# A helical minibinder and the loops of its target

The starting design is a 94-residue minibinder whose three helices sit against a surface made mostly of loops. Its target is a mycothiol-dependent maleylpyruvate isomerase metal-binding domain-containing protein from Micrococcales.

Target sequence: MSAPVSTPEDLRTVVDAVMAGFAQVPDDGWTRPAHGLTWDCRDTAAHLIDDFAAYAMNLSGREVYVDGYTPFVDPPQWQPTTPPNLVWPDPAKGTAAIVRCVDAAGGLLVAVTATAPPGHVGYHGCGNADASGFAAMGIVEGAAHAWDVLTAHDLEFRIDGDLCHRVLNRLFPGATRTDDGWHDFLAATHRTEDNREGHWRWDSTVRATYGD

Starting binder: GGELSPAARRVLGQLYSMAASQPVKGLTAEQIREAFRRLAEIMEEEGPDLDFEDMTDFDLSDAMDEFMEVASKTSDVDEVAESVFDKIRALLER

Computed backbone of the complex, before any changes:
């Protein structure tokens, strides 16, 4: 009895929710610190956009590569506290440009996860993952960081609880499940007061069954 | 000093991303940034003999646990950076 896991349609739902959420941020709101994070909202969004693109590129190839990340040139030499991104939204532009970058990079990951052949996997350091795993990882990055940005602006962000549980079934085998899937998601990603010690990490490894 | 190798830059950037994407007890955001600037300096000075290419994602997780532990006990940025670097060295030399 395998629990349901993330789908490309789940990821599309979250990308759309992130776009709608970020569209509420005023153009001058991106220099504000993201809620609970060291990054400002711009760097948080930039990290999310880069993750969507990077996840897509680690699954999109015809061949299966499981021995390392796609060997792109390391990012240009940045300050030690700059996210190590391959792609960046233009820092001179505001909300509409950020939303468009989310749409582009998120849409790329949706397309790649929707079209991956059955059994196809890509590399991730926390476990080689199939399309469901990459969709789930995209959902984690999208939903958690949208919450970080919007909470910094006193705006609400949440996604459907059943969608959250599909992410937890795929990536967080030890996570607690209650009747509040959104809170369960925040807990698994250390965004509740009870989970602020240490750090969190998913397990993206493909398994025969999920949710046990 | 010198410049960080591509692998060292990757390790530093990944650790900073892990720290920056979650709350850190005991340090302000500016202190966290300063700790990572100091860590970069230590890696430039003491790191050229280390094979940063060998850091796994689990090693990064262990180094982040060290960061969180030390940051909860001190706001001395130099102490935090030195402790994290010592952990990285220990992981790479095992």
């Amino acid at each position: 009895m395998s629990a349901p896991v993330s789908t490309p349609e789940d990821l599309r739902t979250v990308v759309d929710a992130v776009m709608a959420g970020f569209a509420q941020v005023p153009d001058d709101g991106w220099t504000r610190p993201a809620h609970g994070l060291t990054w400002d909202c711009r760097d948080t969004a930039a990290h999310l956009i880069d993750d969507f693109a990077a996840y897509a590129m680690n699954l999109s190839g015809r061949e299966v590569y499981v021995d390392g990340y796609t060997p792109f040139v390391d990012p240009p030499q940045w300050q030690p506290t700059t996210p190590p991104n391959l792609v960046w939204p233009d820092p001179a532009k505001g909300t509409a440009a950020i939303v468009r970058c989310v749409d582009a990079a998120g849409g790329l990951l949706v397309a790649v996860t929707a079209t991956a052949p059955p059994g196809h996997v890509g590399y991730h350091g926390c476990g080689n993952a199939d399309a469901s795993g990459f969709a789930a990882m995209g959902i984690v990055e999208g939903a958690a960081h949208a919450w970080d940005v919007l909470t910094a602006h006193d705006l609400e962000f949440r996604i459907d609880g059943d969608l959250c549980h599909r992410v937890l079934n795929r990536l967080f085998p030890g996570a607690t499940r209650t009747d509040d899937g959104w809170h369960d998601f925040l807990a698994a990603t250390h965004r509740t007061e009870d989970n602020r010690e240490g750090h969190w990490r998913w397990d993206s490894t493909v398994r025969a069954t999920y949710g046990d | 000093g010198g410049e960080l190798s591509p692998a060292a830059r990757r390790v530093l950037g990944q650790l900073y991303s892990m720290a920056a994407s979650q709350p850190v007890k005991g340090l302000t955001a500016e202190q966290i940034r300063e700790a990572f600037r100091r860590l970069a300096e230590i890696m430039e000075e003491e790191g050229p003999d280390l094979d940063f290419e060998d850091m796994t994602d689990f090693d990064l997780s262990d180094a982040m646990d060290e960061f969180m532990e030390v940051a909860s006990k001190t706001s001395d940025v130099d102490e935090v950076a030195e402790s994290v670097f010592d952990k990285i060295r220990a992981l790479l030399e095992r």

Helix 1 lays Y16 and A20 against the target's T38 and W39, while helix 2 meets target T38 through A29, I32 and R33. Helix 3 runs past the target's G125, G198 and H199. All structures and outcomes here are model predictions, not experimental measurements. Each trial mutates the incumbent, the best binder so far.

## Helix contacts with the target's loops

Trial 1 combines Y16→T and F36→R. Y16 rests on the target's T38, W39 and T81, while F36 grazes its P80 and T81. The pair is expected to weaken binding greatly. No reliable pose emerges, so contacts cannot explain the result, though losing both aromatic rings is a plausible cause.

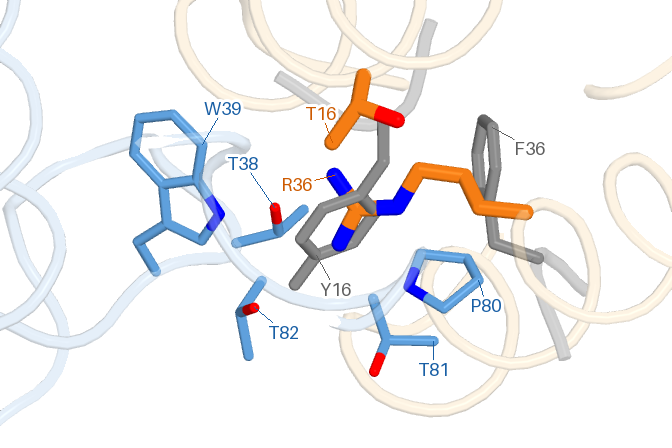
Y16→T and F36→R, with old side chains in gray, new ones in orange, and target T38, W39, P80, T81 and T82 in blue. In every panel, a dashed line is a polar contact in that particular model; the description keeps to bonds found in a majority of the models.

Trial 2 makes G13→N, where glycine only brushes target P84, and M68→F, where methionine lies on target G198. This variant is predicted to bind more tightly and becomes the incumbent. N13 hydrogen-bonds to the target's W78 and nestles against it and P84, while F68 covers target G198 and H199. Both probably fill available space, but their contributions cannot be separated.

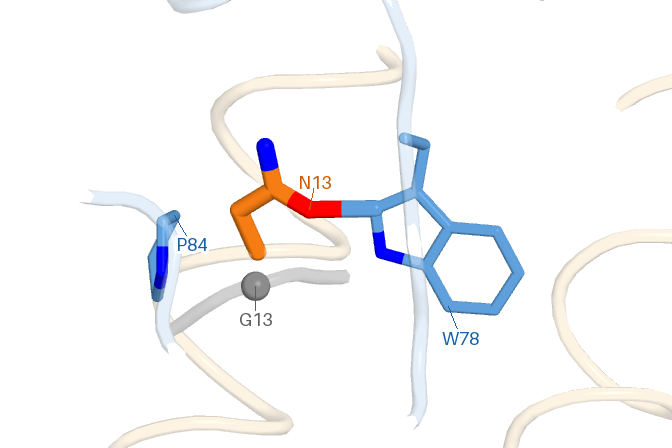
G13→N beside target W78 and P84.

Trial 3 pairs R33→I with F36→Y. R33 hydrogen-bonds to the target's T38 backbone and touches its T81, while F36 skims target W78. In the model the binder now holds more loosely, so the incumbent stays. I33 meets target T38, P80 and T81, and Y36 leans on target W78. The lost backbone bond may matter, as may a lost salt bridge between binder D65 and target R201.

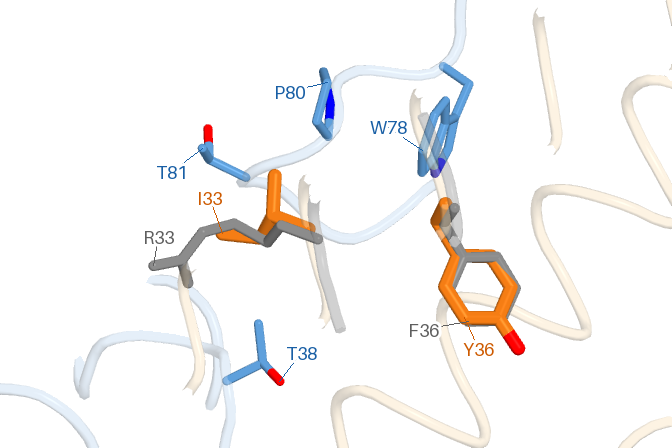
R33→I and F36→Y with target T38, W78, P80 and T81.

Trial 4 tries S72→R at a helix 3 position with no lasting target contact. Against the target, its predicted performance is on par with the incumbent, which is retained. The arginine reaches target E197, apparently to little benefit.

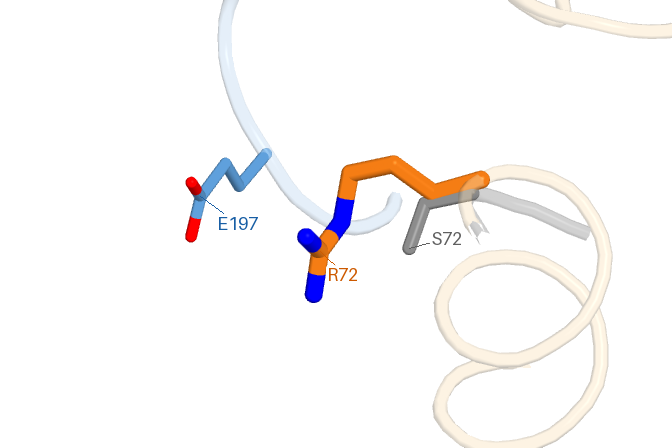
S72→R near target E197.

Trial 5 removes a hydroxyl with Y16→F. The tyrosine lies against target T38, W39, P80 and T81 and hydrogen-bonds to the P80 backbone. The computed verdict is improved binding, and F16 is carried forward. The ring stays on target T38, P80 and T81, and binder R9 gains contact with target P76. This site seems to value the nonpolar ring more than the hydrogen bond, perhaps because a hydroxyl must shed water to enter.

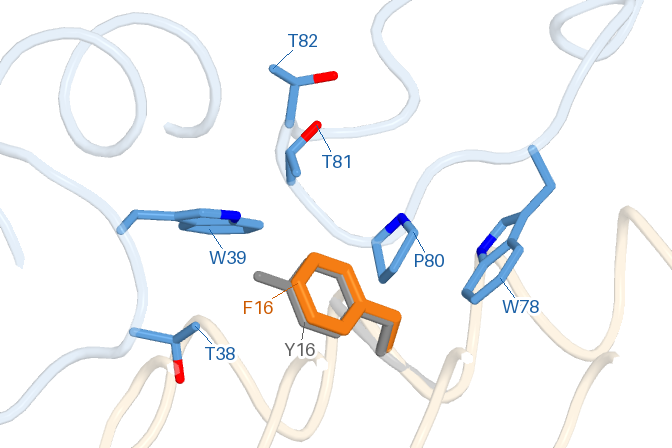
Y16→F among target T38, W39, W78, P80, T81 and T82.

Trial 6 repeats S72→R on the new incumbent, where the serine still has no steady partner. This time the mutation is expected to weaken binding, and it is dropped. R72 forms a salt bridge with target E197, so the contacts do not explain the decline. An attractive charge pair evidently guarantees no gain.

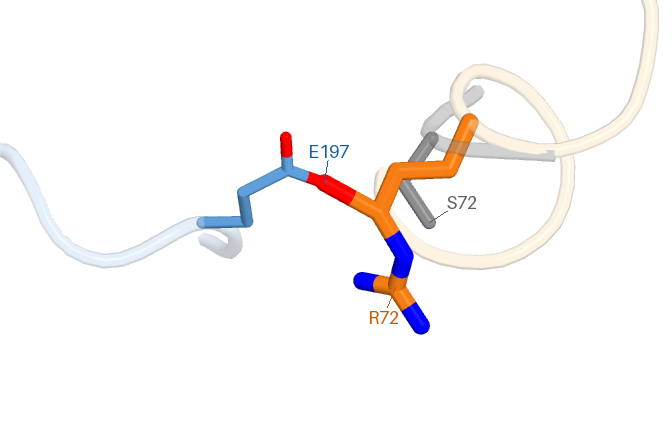
S72→R and target E197.

## Around target T38 and the D74–P84 loop

Trial 7 introduces R9→P and R37→D. R9 lines target P76, Q77 and W78 and hydrogen-bonds to the P76 backbone, while R37 touches target P80. The variant is predicted to bind less tightly and is set aside. Neither new residue keeps a stable target contact, and the backbone bond from binder A20 to target T38 disappears. Proline may also disturb helix 1, but either mutation could be responsible.

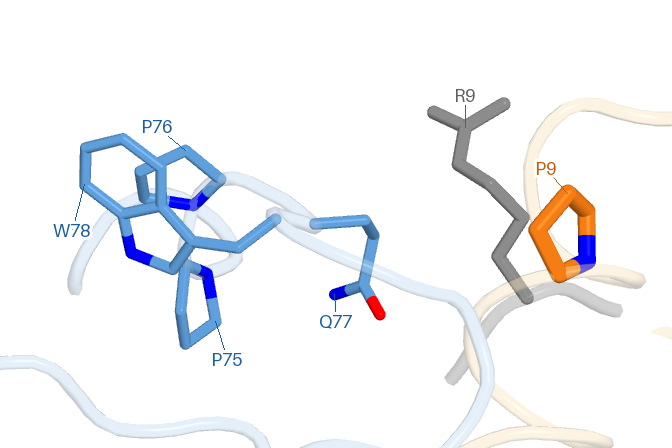
R9→P alongside target P75, P76, Q77 and W78.

Trial 8 makes R33→M alone, replacing the arginine that touches target T38 and bonds to its backbone. Modelled binding is much looser, so R33 stays. Methionine contacts target T38 and T81 but cannot donate that hydrogen bond. Losing the arginine probably carries a cost that methionine's packing does not repay.

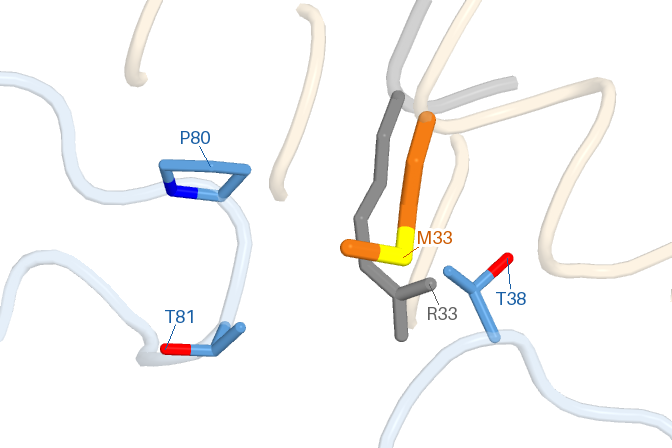
R33→M with target T38, P80 and T81.

Trial 9 combines R10→H, I32→V and A40→G, whose original residues contact target D74, T38 and W78, respectively. The variant performs better than the incumbent in the prediction, and all three mutations are kept. H10 adds a hydrogen bond to target D74, V32 stays on target T38, and G40 scarcely reaches target W78. The new bond may help, although no mutation is tested alone.

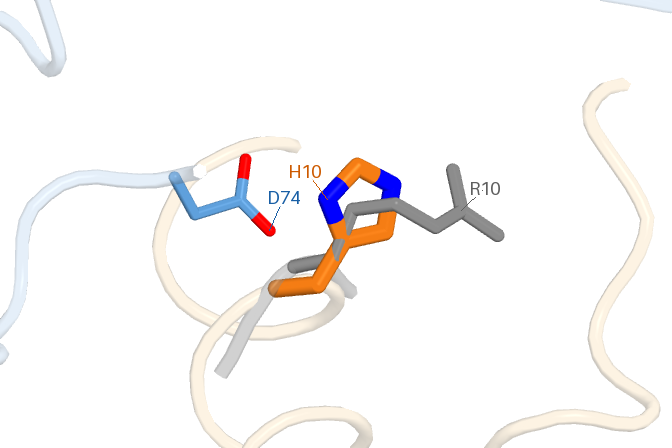
R10→H facing target D74.

## Around target W39 and W200

Trial 10 makes M18→S, S21→Q, A29→H and D57→F. M18 grazes target H199, S21 contacts target W39 and H47, and A29 sits on target T38. D57 hydrogen-bonds to the target's Y123 and touches its G125. The predicted verdict is sharply reduced binding, and nothing is kept. Q21 bonds to target H47 and H29 to the target's L37 backbone, but S18 has no steady partner and F57 trades target Y123 for C126. Binder F16 also loses target W39, suggesting that the new contacts come at the expense of established packing.

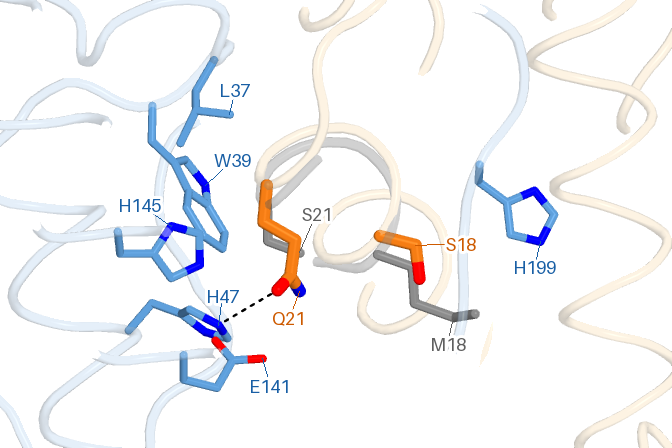
S21→Q and M18→S with target L37, W39, H47, E141, H145 and H199.

Trial 11 tests F16→N, replacing a ring that now spans target T38, W39, W78, P80 and T81. The mutation is expected to weaken binding severely, so F16 remains. Asparagine hydrogen-bonds to the target's P80 backbone but reproduces none of that packing. As with tyrosine, the likely lesson is that nonpolar coverage matters more here than this bond.

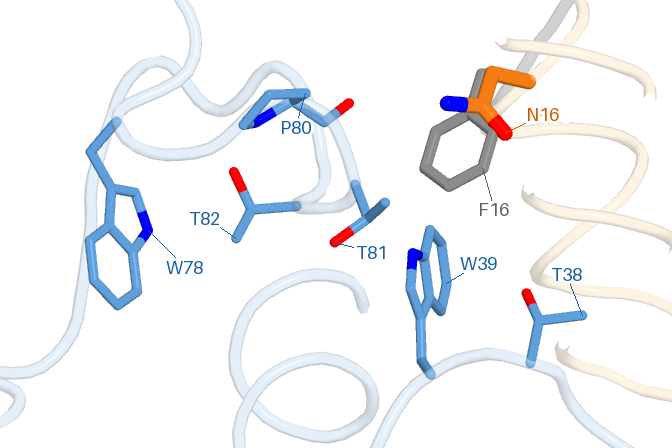
F16→N amid target T38, W39, W78, P80, T81 and T82.

Trial 12 pairs Q22→R with D57→E. Q22 hydrogen-bonds to both the backbone and side chain of target W200, while D57 bonds to target Y123 and touches target G125. The variant is predicted to bind far less tightly and is discarded. R22 still touches target W200 and E57 lies on target G125 and C126, but those hydrogen bonds are gone. Glutamate preserves the charge, so geometry may matter at position 57, though its effect is not isolated.

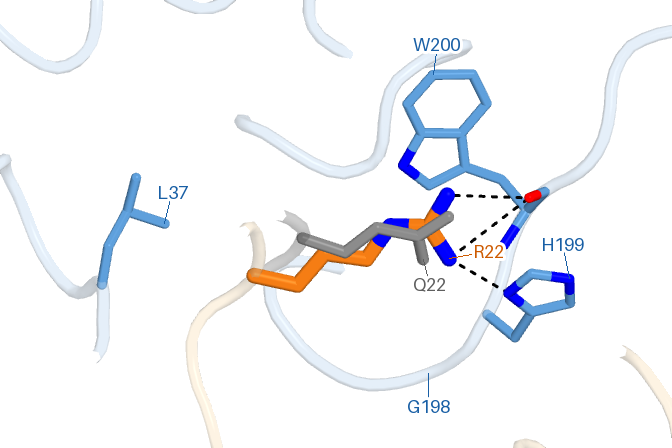
Q22→R near target L37, G198, H199 and W200.

Trial 13 makes A29→N where alanine rests on target T38. The computed hold is much looser, and alanine is retained. N29 bonds to the target's L37 backbone, but binder S21 loses target H47, binder P23 loses target R191, and binder Q22 loses a bond to target W200. A larger side chain here probably nudges that stretch of the binder out of place.

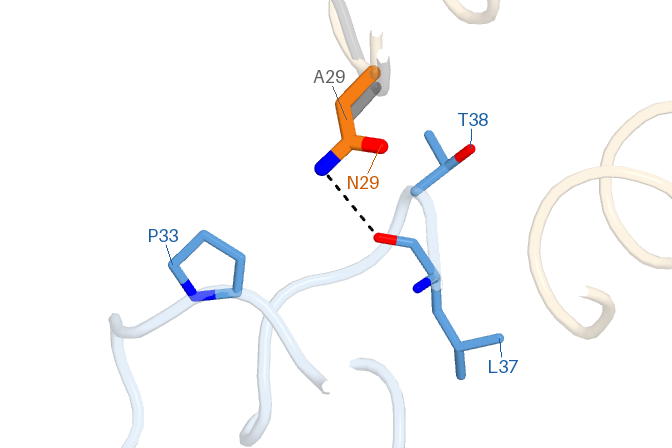
A29→N beside target P33, L37 and T38.

## Across the helical face

Trial 14 combines R9→I, R33→I, S61→F and M64→I. R9 lines target P76, Q77 and W78, and R33 bonds to the target's T38 backbone. S61 bonds to target R201, and M64 touches target H199. The variant is predicted to outperform the incumbent and replaces it. I9 keeps target Q77 and W78, I33 meets target T38 and P80, F61 spreads over target G125, C126 and R201, and I64 stays on target H199. Since replacing R33 fares poorly in trials 3 and 8, nonpolar packing elsewhere may be offsetting a cost there.

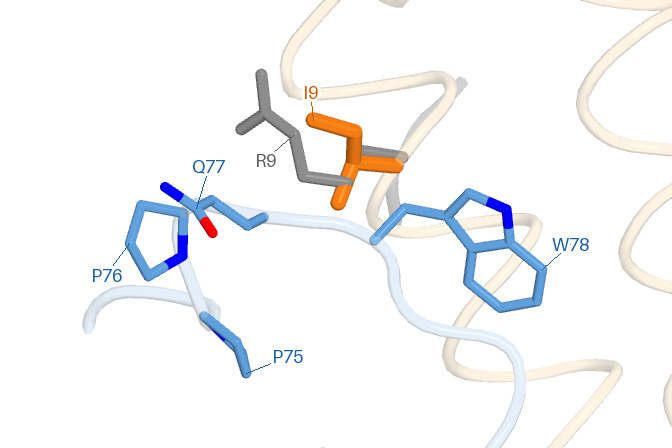
R9→I against target P75, P76, Q77 and W78.

Trial 15 makes F16→Q, A20→M, S21→M and A29→Q. F16 spans target T38, W39, W78, P80 and T81. The three small residues cluster on target T38 and W39, with the S21 backbone bonding to target R191. The modelled verdict is greatly reduced binding, so the incumbent stands. Q16 exchanges its packing for a bond to the target's T82 backbone, M20 keeps alanine's partners, M21 adds target W200, and Q29 bonds to the target's T38 backbone. Trials 11 and 13 make the lost ring and the enlarged position 29 likely contributors.

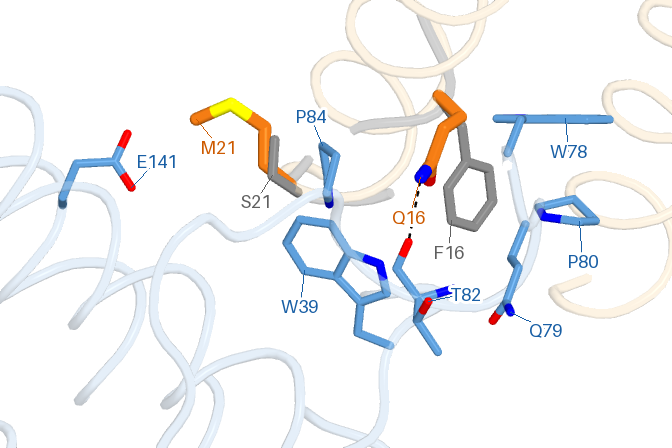
F16→Q and S21→M with target W39, W78, Q79, P80, T82, P84 and E141.

## The whole interface

The best design comes from trial 14. It has a confidently modelled interface and is predicted to bind far better than the start. It carries R9→I, R10→H, G13→N, Y16→F, I32→V, R33→I, A40→G, S61→F, M64→I and M68→F.

Final binder: GGELSPAAIHVLNQLFSMAASQPVKGLTAEQVIEAFRRLGEIMEEEGPDLDFEDMTDFDLFDAIDEFFEVASKTSDVDEVAESVFDKIRALLER

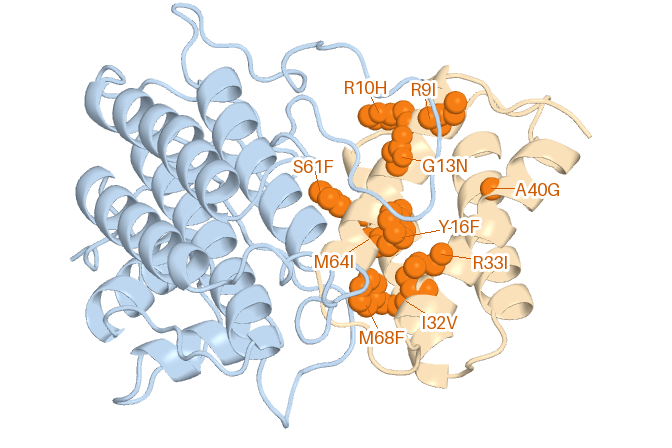
The final complex, with the target in pale blue, the binder in pale orange, and side chains that differ from the start as orange spheres.

The predictions most clearly favor a nonpolar aromatic ring at binder position 16, bridging the target's T38–W39 and W78–T81 segments, and a small residue at position 29. With less certainty, because the mutations come in groups, they favor hydrophobic side chains at binder positions 9, 61, 64 and 68, with H10 facing target D74 and N13 beside target P84. They also support keeping binder Q22 and D57 as hydrogen-bond partners for target W200 and Y123.

They disfavor small or flexible polar residues at position 16, added bulk at 29, and methionine in place of arginine at 33, where isoleucine succeeds only alongside other mutations. Arginine at 72 offers no predicted gain. Above all, they favor preserving broad packing over adding a hydrogen bond that displaces it.